A tyrosine sits on a strand of the ESX secretion-associated protein EspG from Saccharomonospora, with histidines on one side and a stretch of nonpolar residues on the other. This surface is the site for a 75-residue minibinder. All structures and outcomes here come from calculations on the interface, and none from experiment.

Target sequence: MRVELSLDTLLTAMSLAGCGEAHLIFAGGERYVPPSATDRVRREALDELAPLGLATGGGLDRDFEDALRTLGQPHTEYIAHVRAGDRQYGLLVAVRGRSATIAVREGARVRLNRARETDYAAMLVALLPAAAPADFTPFSVPRQEIRGEPTSHDARELASILARPSDGLGYLHVARRASGKRRTEATDAVCYVDAEAGRVGIAPTGGDHVAVFPGDETRLTARLAAVRATLR

Starting binder: MFPFNLLYRLVKDDPDSEPAEDFIKKSDELDKEERREFLREFFKKSGVEITEEELDENFYFYYLIFKFLFNLIYP

Predicted starting complex, target first:
Amino acid sequence: MRVELSLDTLLTAMSLAGCGEAHLIFAGGERYVPPSATDRVRREALDELAPLGLATGGGLDRDFEDALRTLGQPHTEYIAHVRAGDRQYGLLVAVRGRSATIAVREGARVRLNRARETDYAAMLVALLPAAAPADFTPFSVPRQEIRGEPTSHDARELASILARPSDGLGYLHVARRASGKRRTEATDAVCYVDAEAGRVGIAPTGGDHVAVFPGDETRLTARLAAVRATLR
Amino acid sequence: MFPFNLLYRLVKDDPDSEPAEDFIKKSDELDKEERREFLREFFKKSGVEITEEELDENFYFYYLIFKFLFNLIYP
Repeated sequence: MRVELSLDTLLTAMSLAGCGEAHLIFAGGERYVPPSATDRVRREALDELAPLGLATGGGLDRDFEDALRTLGQPHTEYIAHVRAGDRQYGLLVAVRGRSATIAVREGARVRLNRARETDYAAMLVALLPAAAPADFTPFSVPRQEIRGEPTSHDARELASILARPSDGLGYLHVARRASGKRRTEATDAVCYVDAEAGRVGIAPTGGDHVAVFPGDETRLTARLAAVRATLR
Repeated sequence: MFPFNLLYRLVKDDPDSEPAEDFIKKSDELDKEERREFLREFFKKSGVEITEEELDENFYFYYLIFKFLFNLIYP
């Protein structure tokens, strides 16, 4: 399944599928629907879905409904919030059991796809806007050197990277919800900035240091996978 | 939306770290409105004008970026 929907239609379909509260990447899309308009809003959503083969006989297609339940009730979520120039994206790889649904949101539009492989961190990273990695040797900065005036070459370099204008920004993180448990977000996240010299990754390591590394897909994927590994 | 390097500067130059530390420690417990109120107060404290419309449109992105920056700077 590969489809593009209005956010309104997606959220209505997820309500029809009984998914509960919408994922945070869909924030700002919820609209109050007065009780008198409920049937009309549902009909409009089904009318958009029917030509796409996602609704028939007044109900949702079964495969689409399964994808919506995976999207709305995942056990594992790989999430990115991304800016590229003036554009912003929400990226989600939602995993439930052996099923996974990929969502890419920009404004009022959402693209949905089924995952074909199981390297979910790599799938999320592959959705990022393209940018060349910056060319430098990875380094680490003790956290204590970040707050105050930098006292080492590496701390000064990190401070310089963070202080420069950037054309892009990404925040990548992971959440889990084991069956019957509350949703838990990983404490740490992976960030990147798109500086003039290229994409730079920034990620805490072990609590004492911050890793700074070229933001290629392999390194970003490894860092995101390490974040996933911190969750049960 | 404000550029990332401005956001970094606001967090780095914040003279009062106690609200940021409380925010980091409590962030999983805050509801949407509490997170939004924190951002509004932080921009106001920093002397940066932000409209309610801009805050609403960029709420979640600002929330996550400030959460990252606060955690980075105030471990």

The tyrosine is Tyr171, and the binder approaches it and its surroundings mainly with helices 1 and 4. Residues numbered above 75 are the target's, and lower numbers are the binder's unless marked otherwise. Each design is compared with its parent, the best design so far.

## Design 1: Positions 8, 71 and 72

With Tyr8→Lys, Asn71→Lys and Leu72→Val, predicted affinity falls sharply. Lys8 keeps Leu162 and hydrogen-bonds to the Arg164 backbone, but gives up Ala163. Lys71 adds a bond to the Thr187 backbone, while the shorter Val72 touches Val210 and no longer Ile146. The new polar contacts apparently cannot make up for thinner packing.

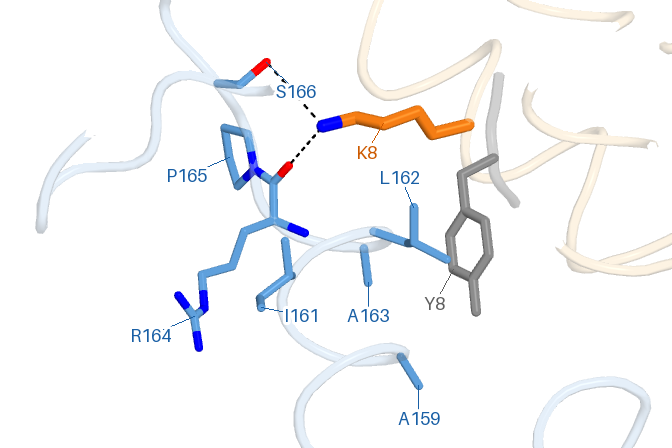
Tyr8→Lys near Leu162, Ala163 and Arg164, with the old side chain gray, the new one orange and target residues blue. The close-ups each come from a single predicted structure, whose polar contacts are dashed; the text follows the consensus of the predictions, so the two can differ.

## Design 2: Positions 12, 64, 68 and 74

Lys12→Ala, Leu64→Ile, Phe68→Glu and Tyr74→Phe give what is expected to be a much weaker binder. No reliable complex emerges, so only the parent's contacts offer clues. There, Phe68 lies against Tyr171, Cys191 and Ile202, an unwelcoming place for a carboxylate, and Lys12 makes backbone hydrogen bonds that alanine cannot.

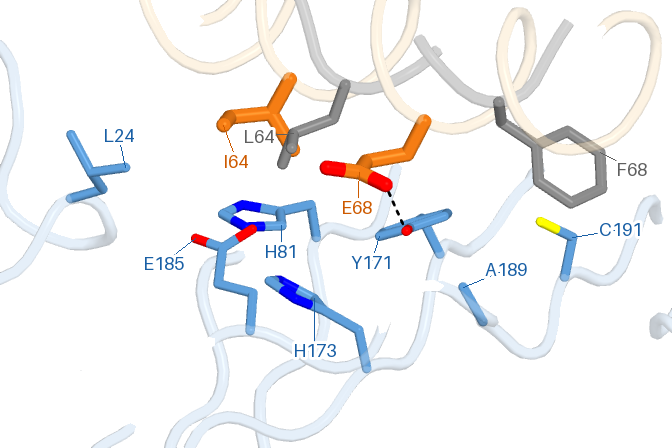
Phe68→Glu and Leu64→Ile beside His81, Tyr171 and Cys191.

## Design 3: Positions 4, 8 and 60

The combination of Phe4→Arg, Tyr8→Lys and Tyr60→Phe is predicted to be very harmful. The binder's placement is again uncertain. In the parent, Phe4 covers Leu162, Leu169 and Val193, with Tyr8 alongside, so two positive charges on this greasy face are the likely trouble.

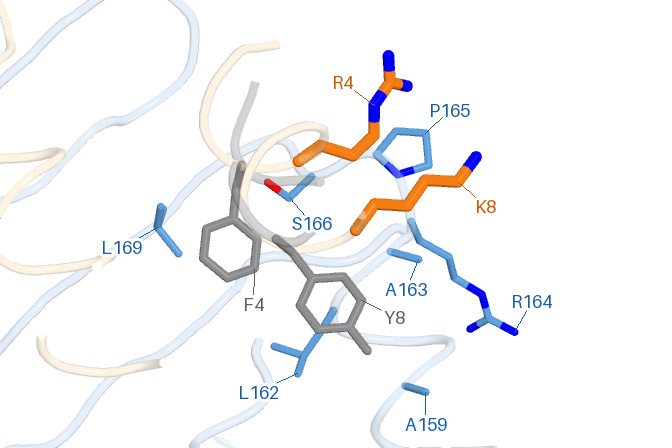
Phe4→Arg and Tyr8→Lys near Leu162, Ala163 and Leu169.

## Design 4: Positions 5, 58 and 61

Predicted affinity falls steeply after Asn5→His, Asn58→Arg and Phe61→Leu. His5 rests against Ala163, Arg164 and Pro165 without asparagine's bond to the Ala163 backbone, while Arg58 preserves the bond to Gln88. Leu61 only grazes a surface where phenylalanine covered His81, Val82, Arg83 and Leu169. Either loss could contribute.

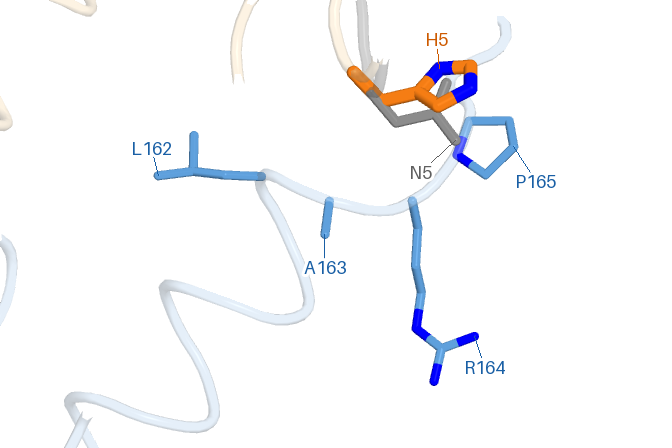
Asn5→His beside Ala163, Arg164 and Pro165.

## Design 5: Positions 57, 64, 65 and 75

With Glu57→Arg, Leu64→Arg, Ile65→Gly and Pro75→Gly, the design is expected to be a stronger binder, and it becomes the parent. Arg64 keeps leucine's packing on His81 and Tyr171, then reaches on to hydrogen-bond with His173 and form a salt bridge with Glu185. A long stem with a charged tip seems to suit this partly polar spot, despite Arg183 nearby.

Gly65 gives up Leu169, but Phe4 now also meets Tyr171 and Cys191, perhaps using the vacated room. Arg57 and Gly75 only brush the target. The credit belongs to the four mutations together.

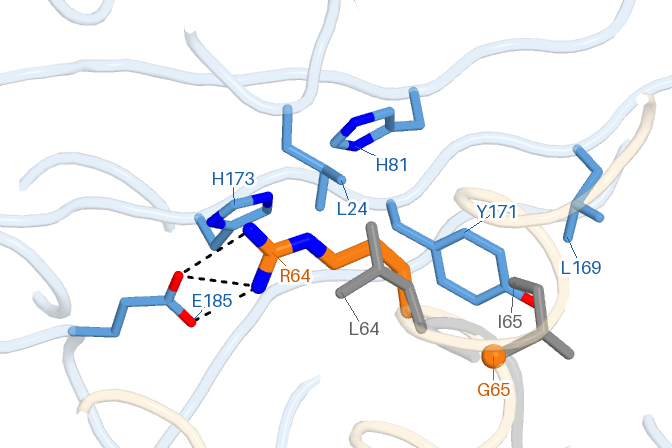
Leu64→Arg and Ile65→Gly near His81, Leu169, Tyr171, His173 and Glu185.

## Design 6: Positions 5, 29, 67 and 73

Asn5→Ser, Glu29→Lys, Lys67→Arg and Ile73→Leu leave predicted affinity about level, and the parent stays. Ser5 retains only packing on Ala163, which suggests that asparagine's hydrogen bond is dispensable or compensated. Arg67 keeps the Glu185 salt bridge and adds the Ala186 backbone, Leu73 shifts its packing from Arg147 to Ile146, and Lys29 makes no lasting contact.

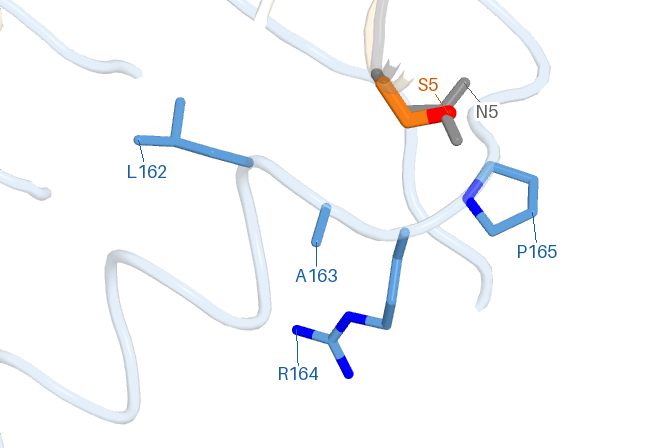
Asn5→Ser next to Ala163, Arg164 and Pro165.

## Design 7: Positions 4, 8, 60 and 63

Together, Phe4→Ile, Tyr8→Trp, Tyr60→Arg and Tyr63→Glu are predicted to be harmful. Trp8 extends its packing to Ile146 and Ala159, but Ile4 falls short of Cys191. Positions 60 and 63 both let go of the target's Leu24, and Arg60 sits near the like-charged Arg105. These losses probably outweigh anything the larger ring offers.

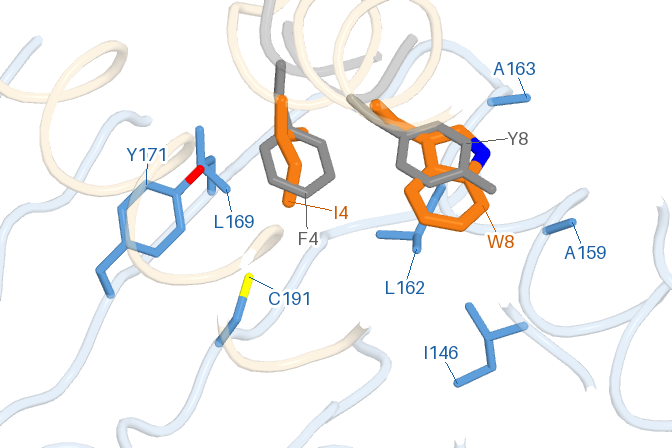
Phe4→Ile and Tyr8→Trp among Ile146, Ala159, Leu162, Leu169 and Cys191.

## Design 8: Positions 1, 12 and 73

Met1→Phe, Lys12→Arg and Ile73→Met are predicted to be harmless, though not enough to replace the parent. Phe1 lies on Arg83 as methionine did, and Met73 trades packing on Arg147 for a hydrogen bond through its own backbone. Arg12 merely skims Arg147, losing lysine's bonds to the Ile146 and Gly148 backbone. Positive charge near this helix end may matter more than the exact bonds.

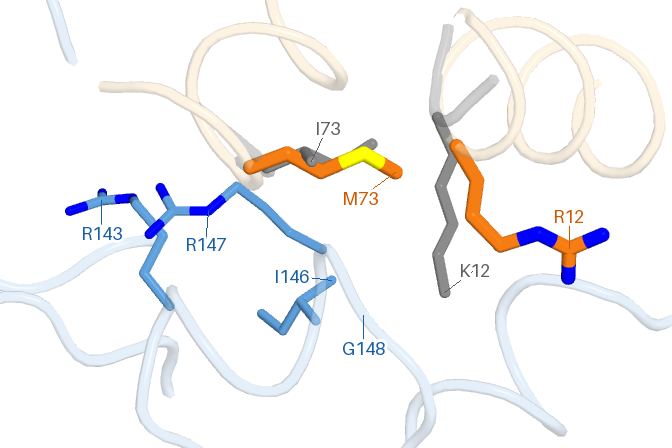
Ile73→Met and Lys12→Arg near Ile146, Arg147 and Gly148.

## Design 9: Positions 12, 60 and 72

Lys12→Asp, Tyr60→Trp and Leu72→Met bring a large fall in predicted affinity. Trp60 and Met72 keep their predecessors' partners, whereas Asp12 loses steady contact with the target. The end of a helix presents backbone carbonyls, which favor a cation over a carboxylate, so the charge reversal is the leading suspect.

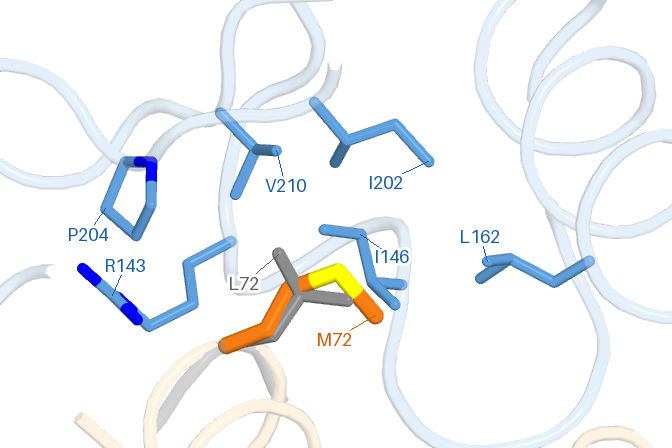
Leu72→Met near Arg143, Leu162 and Val210.

## Design 10: Positions 32, 61 and 65

Predicted affinity hardly moves with Lys32→Glu, Phe61→Tyr and Gly65→Ala, so none is carried forward. Glu32 loses the salt bridge to the target's Glu30, and Tyr61 keeps only His81 from a broad patch, while Ala65 settles against Tyr171. The contacts do not readily explain why so much loss is tolerated.

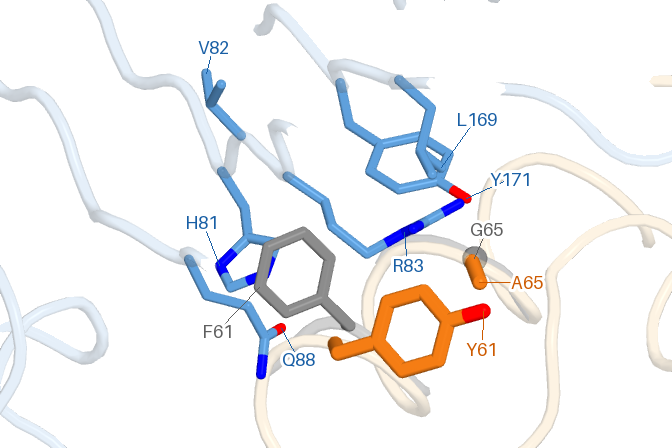
Phe61→Tyr and Gly65→Ala beside His81, Arg83 and Tyr171.

## Design 11: Positions 60, 71 and 72

Tyr60→Ile, Asn71→Leu and Leu72→Ile raise predicted affinity, and all three pass into the new parent. Ile60 still covers the target's Leu24 and His81, and Ile72 still meets Leu162 and Val210. Leu71 keeps its backbone bond to Arg143 but exchanges a hydrogen bond to Asp188 for packing on Asp188 and Pro204. That added nonpolar contact is a plausible source of the gain, although the isoleucines may also fit better.

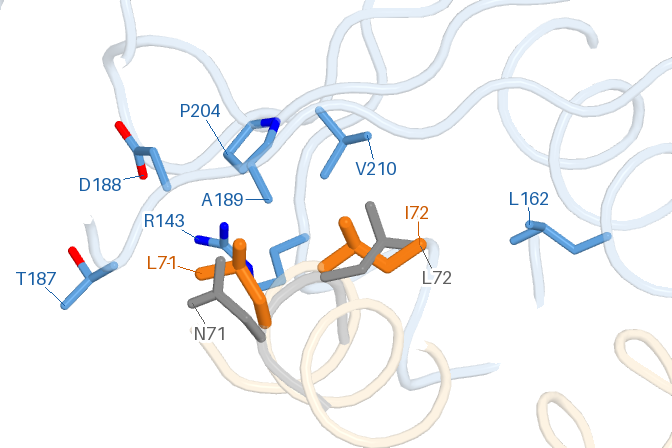
Leu72→Ile and Asn71→Leu near Arg143, Leu162, Asp188, Pro204 and Val210.

## Design 12: Positions 4, 57 and 71

A weaker binder is expected from Phe4→Met, Arg57→Lys and Leu71→Tyr. Met4 loses Leu162 and Cys191, suggesting that a flexible chain fills this space less well than a ring. Tyr71 adds Thr187 and a bond to Asp188, and the Lys57 backbone bonds to Gln88, but Asn58 loses its own bond there.

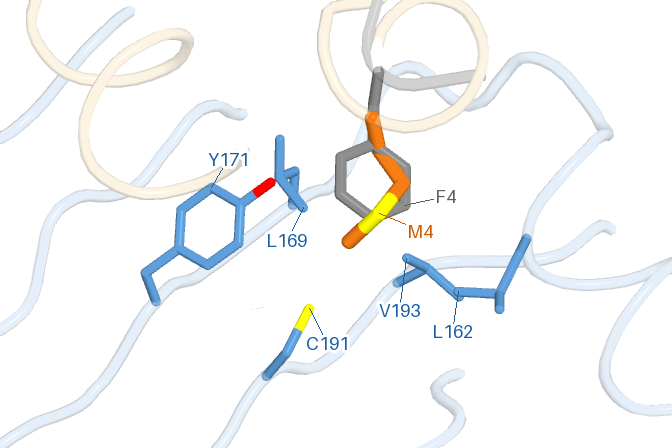
Phe4→Met among Leu162, Leu169, Tyr171, Cys191 and Val193.

## Design 13: Positions 29, 32 and 67

Glu29→Leu, Lys32→Tyr and Lys67→Glu are predicted to be roughly neutral, and the parent is kept. Three salt bridges disappear, to the target's Arg182, Glu30 and Glu185 respectively, and Glu67 now faces a like charge. These pairs probably contribute little, as is common where water competes for charged groups.

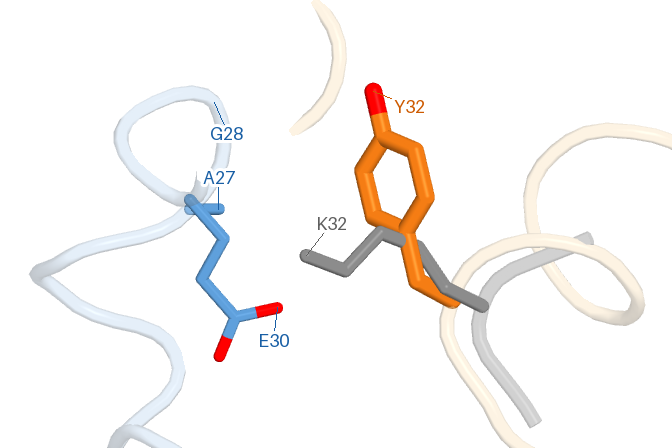
Lys32→Tyr beside the target's Ala27, Gly28 and Glu30.

## Design 14: Positions 2, 5, 8 and 64

With Phe2→Gly, Asn5→Asp, Tyr8→Leu and Arg64→Tyr, the design is expected to be a far weaker binder. Gly2 gains a backbone bond to Ala163, but Asp5 withdraws from Arg164 and Pro165, and Leu8 holds only Leu162. Tyr64 packs broadly, yet loses the His173 hydrogen bond and turns the Glu185 salt bridge into a neutral bond. Either helix could be responsible.

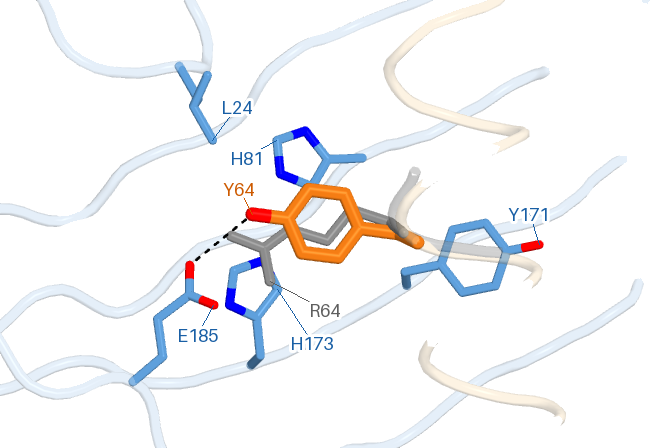
Arg64→Tyr near the target's Leu24, His81, Tyr171, His173 and Glu185.

## Design 15: Positions 1, 58, 73 and 74

Met1→Asn, Asn58→Gly, Ile73→Glu and Tyr74→Glu are predicted to be severely harmful. The modelling finds no dependable binding arrangement. In the parent, Asn58 bonds to Arg83 and Gln88, while Ile73 and Tyr74 lie against Arg147. Glutamates might seem natural partners for an arginine, but they offer its stem much less nonpolar surface.

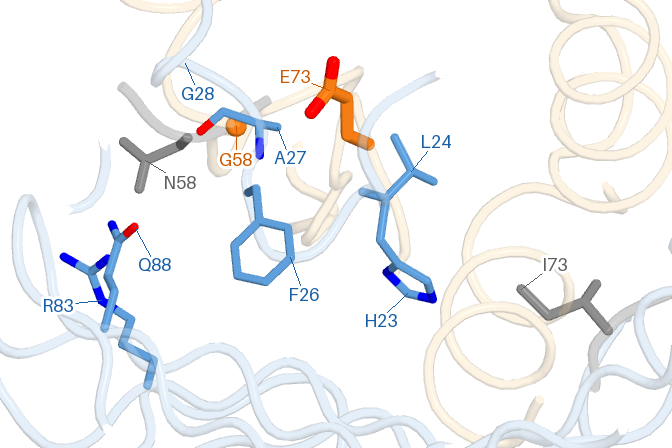
Ile73→Glu and Asn58→Gly, laid onto the parent's pose, with target residues including Leu24, Arg83 and Gln88.

## Design 16: Positions 4, 28 and 57

Predicted affinity falls with Phe4→Met, Asp28→Gly and Arg57→Gln. Gly28 removes a like charge near Glu185, along with some packing, and Gln57 remains marginal. As in design 12, Met4 misses Cys191 and Asn58 loses Gln88. The repeat points toward Phe4, although both designs also replace Arg57.

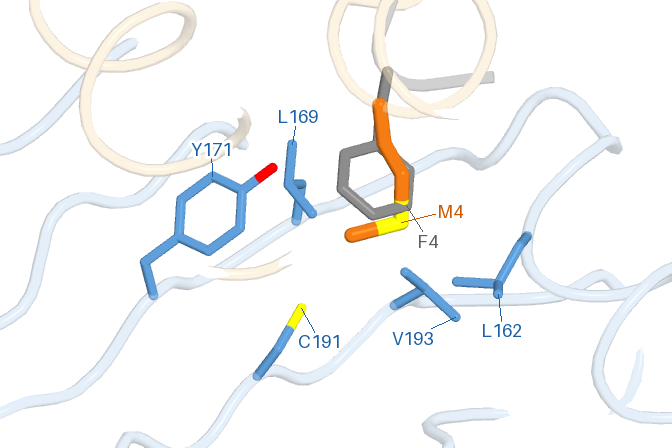
Phe4→Met near Leu162, Tyr171 and Cys191.

## Design 17: Positions 8, 12 and 75

Tyr8→Leu, Lys12→Phe and Gly75→Ala make for a much weaker predicted binder. Leu8 keeps both Leu162 and Ala163, and Ala75 stays peripheral. Phe12 leans on Ile146 but has no donor for the backbone carbonyls. Asn5 also loses its bond to Ala163 and its packing on Arg164 and Pro165, hinting that helix 1 sits less well overall.

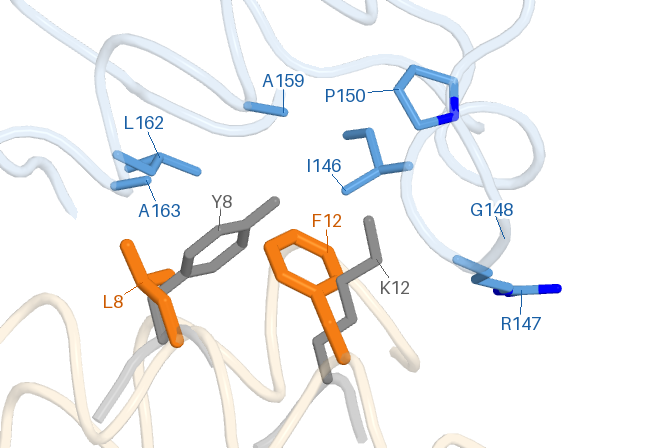
Lys12→Phe and Tyr8→Leu beside Ile146, Gly148, Leu162 and Ala163.

## Design 18: Positions 5, 14, 32 and 74

After Asn5→Pro, Asp14→Glu, Lys32→Arg and Tyr74→Trp, predicted affinity falls heavily. Pro5 keeps the packing but loses the bond to Ala163. Since serine was tolerated without that bond, proline may instead be disturbing helix 1. Trp74 stays on Arg147, Glu14 stays off the target, and Arg32 adds a salt bridge to the target's Glu21, so these contacts explain little.

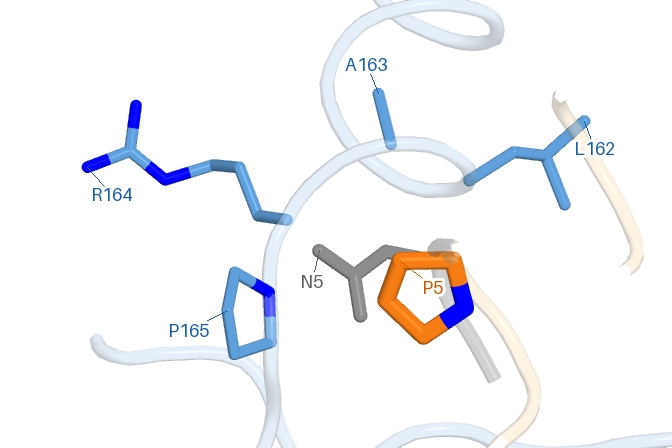
Asn5→Pro next to Ala163, Arg164 and Pro165.

## What the target wants

The best design overall is design 11, which carries Glu57→Arg, Tyr60→Ile, Leu64→Arg, Ile65→Gly, Asn71→Leu, Leu72→Ile and Pro75→Gly. Its interface is modelled with confidence, and it is expected to be a much stronger binder than the start.

Final binder: MFPFNLLYRLVKDDPDSEPAEDFIKKSDELDKEERREFLREFFKKSGVEITEEELDRNFIFYYRGFKFLFLIIYG

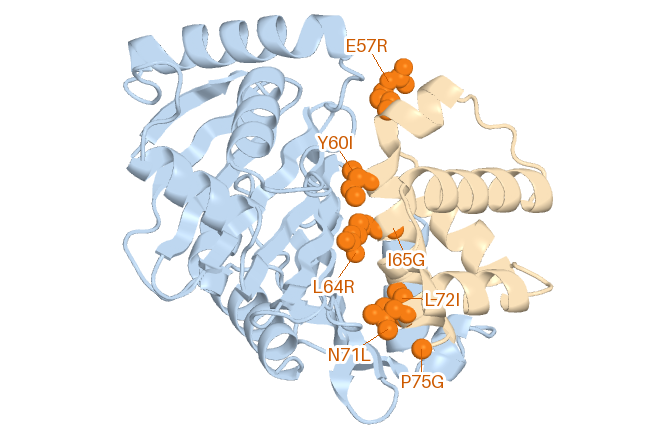
The final complex, with the target pale blue, the binder pale orange and side chains that differ from the start as orange spheres.

Because mutations always came in groups, each preference is an inference. The predictions favor a nonpolar center, with Phe4 and Phe68 around Tyr171 and Cys191, and Tyr8 on Leu162 and Ala163. Every design replacing one of these three lost predicted affinity. Along helix 4, they favor aliphatic side chains at 60, 71 and 72, a ring at 61, a small residue at 65, and nonpolar bulk at 73 and 74 against Arg147.

The favored polar residues are arginine at 64, reaching His173 and Glu185, lysine or arginine at 12, asparagine or serine at 5, and asparagine at 58 beside Arg83 and Gln88. The salt bridges from 29, 32 and 67 appear optional. The predictions argue against charges at 4, 8 or 68, against losing the positive charge at 12, and against trading nonpolar packing for extra polar contacts.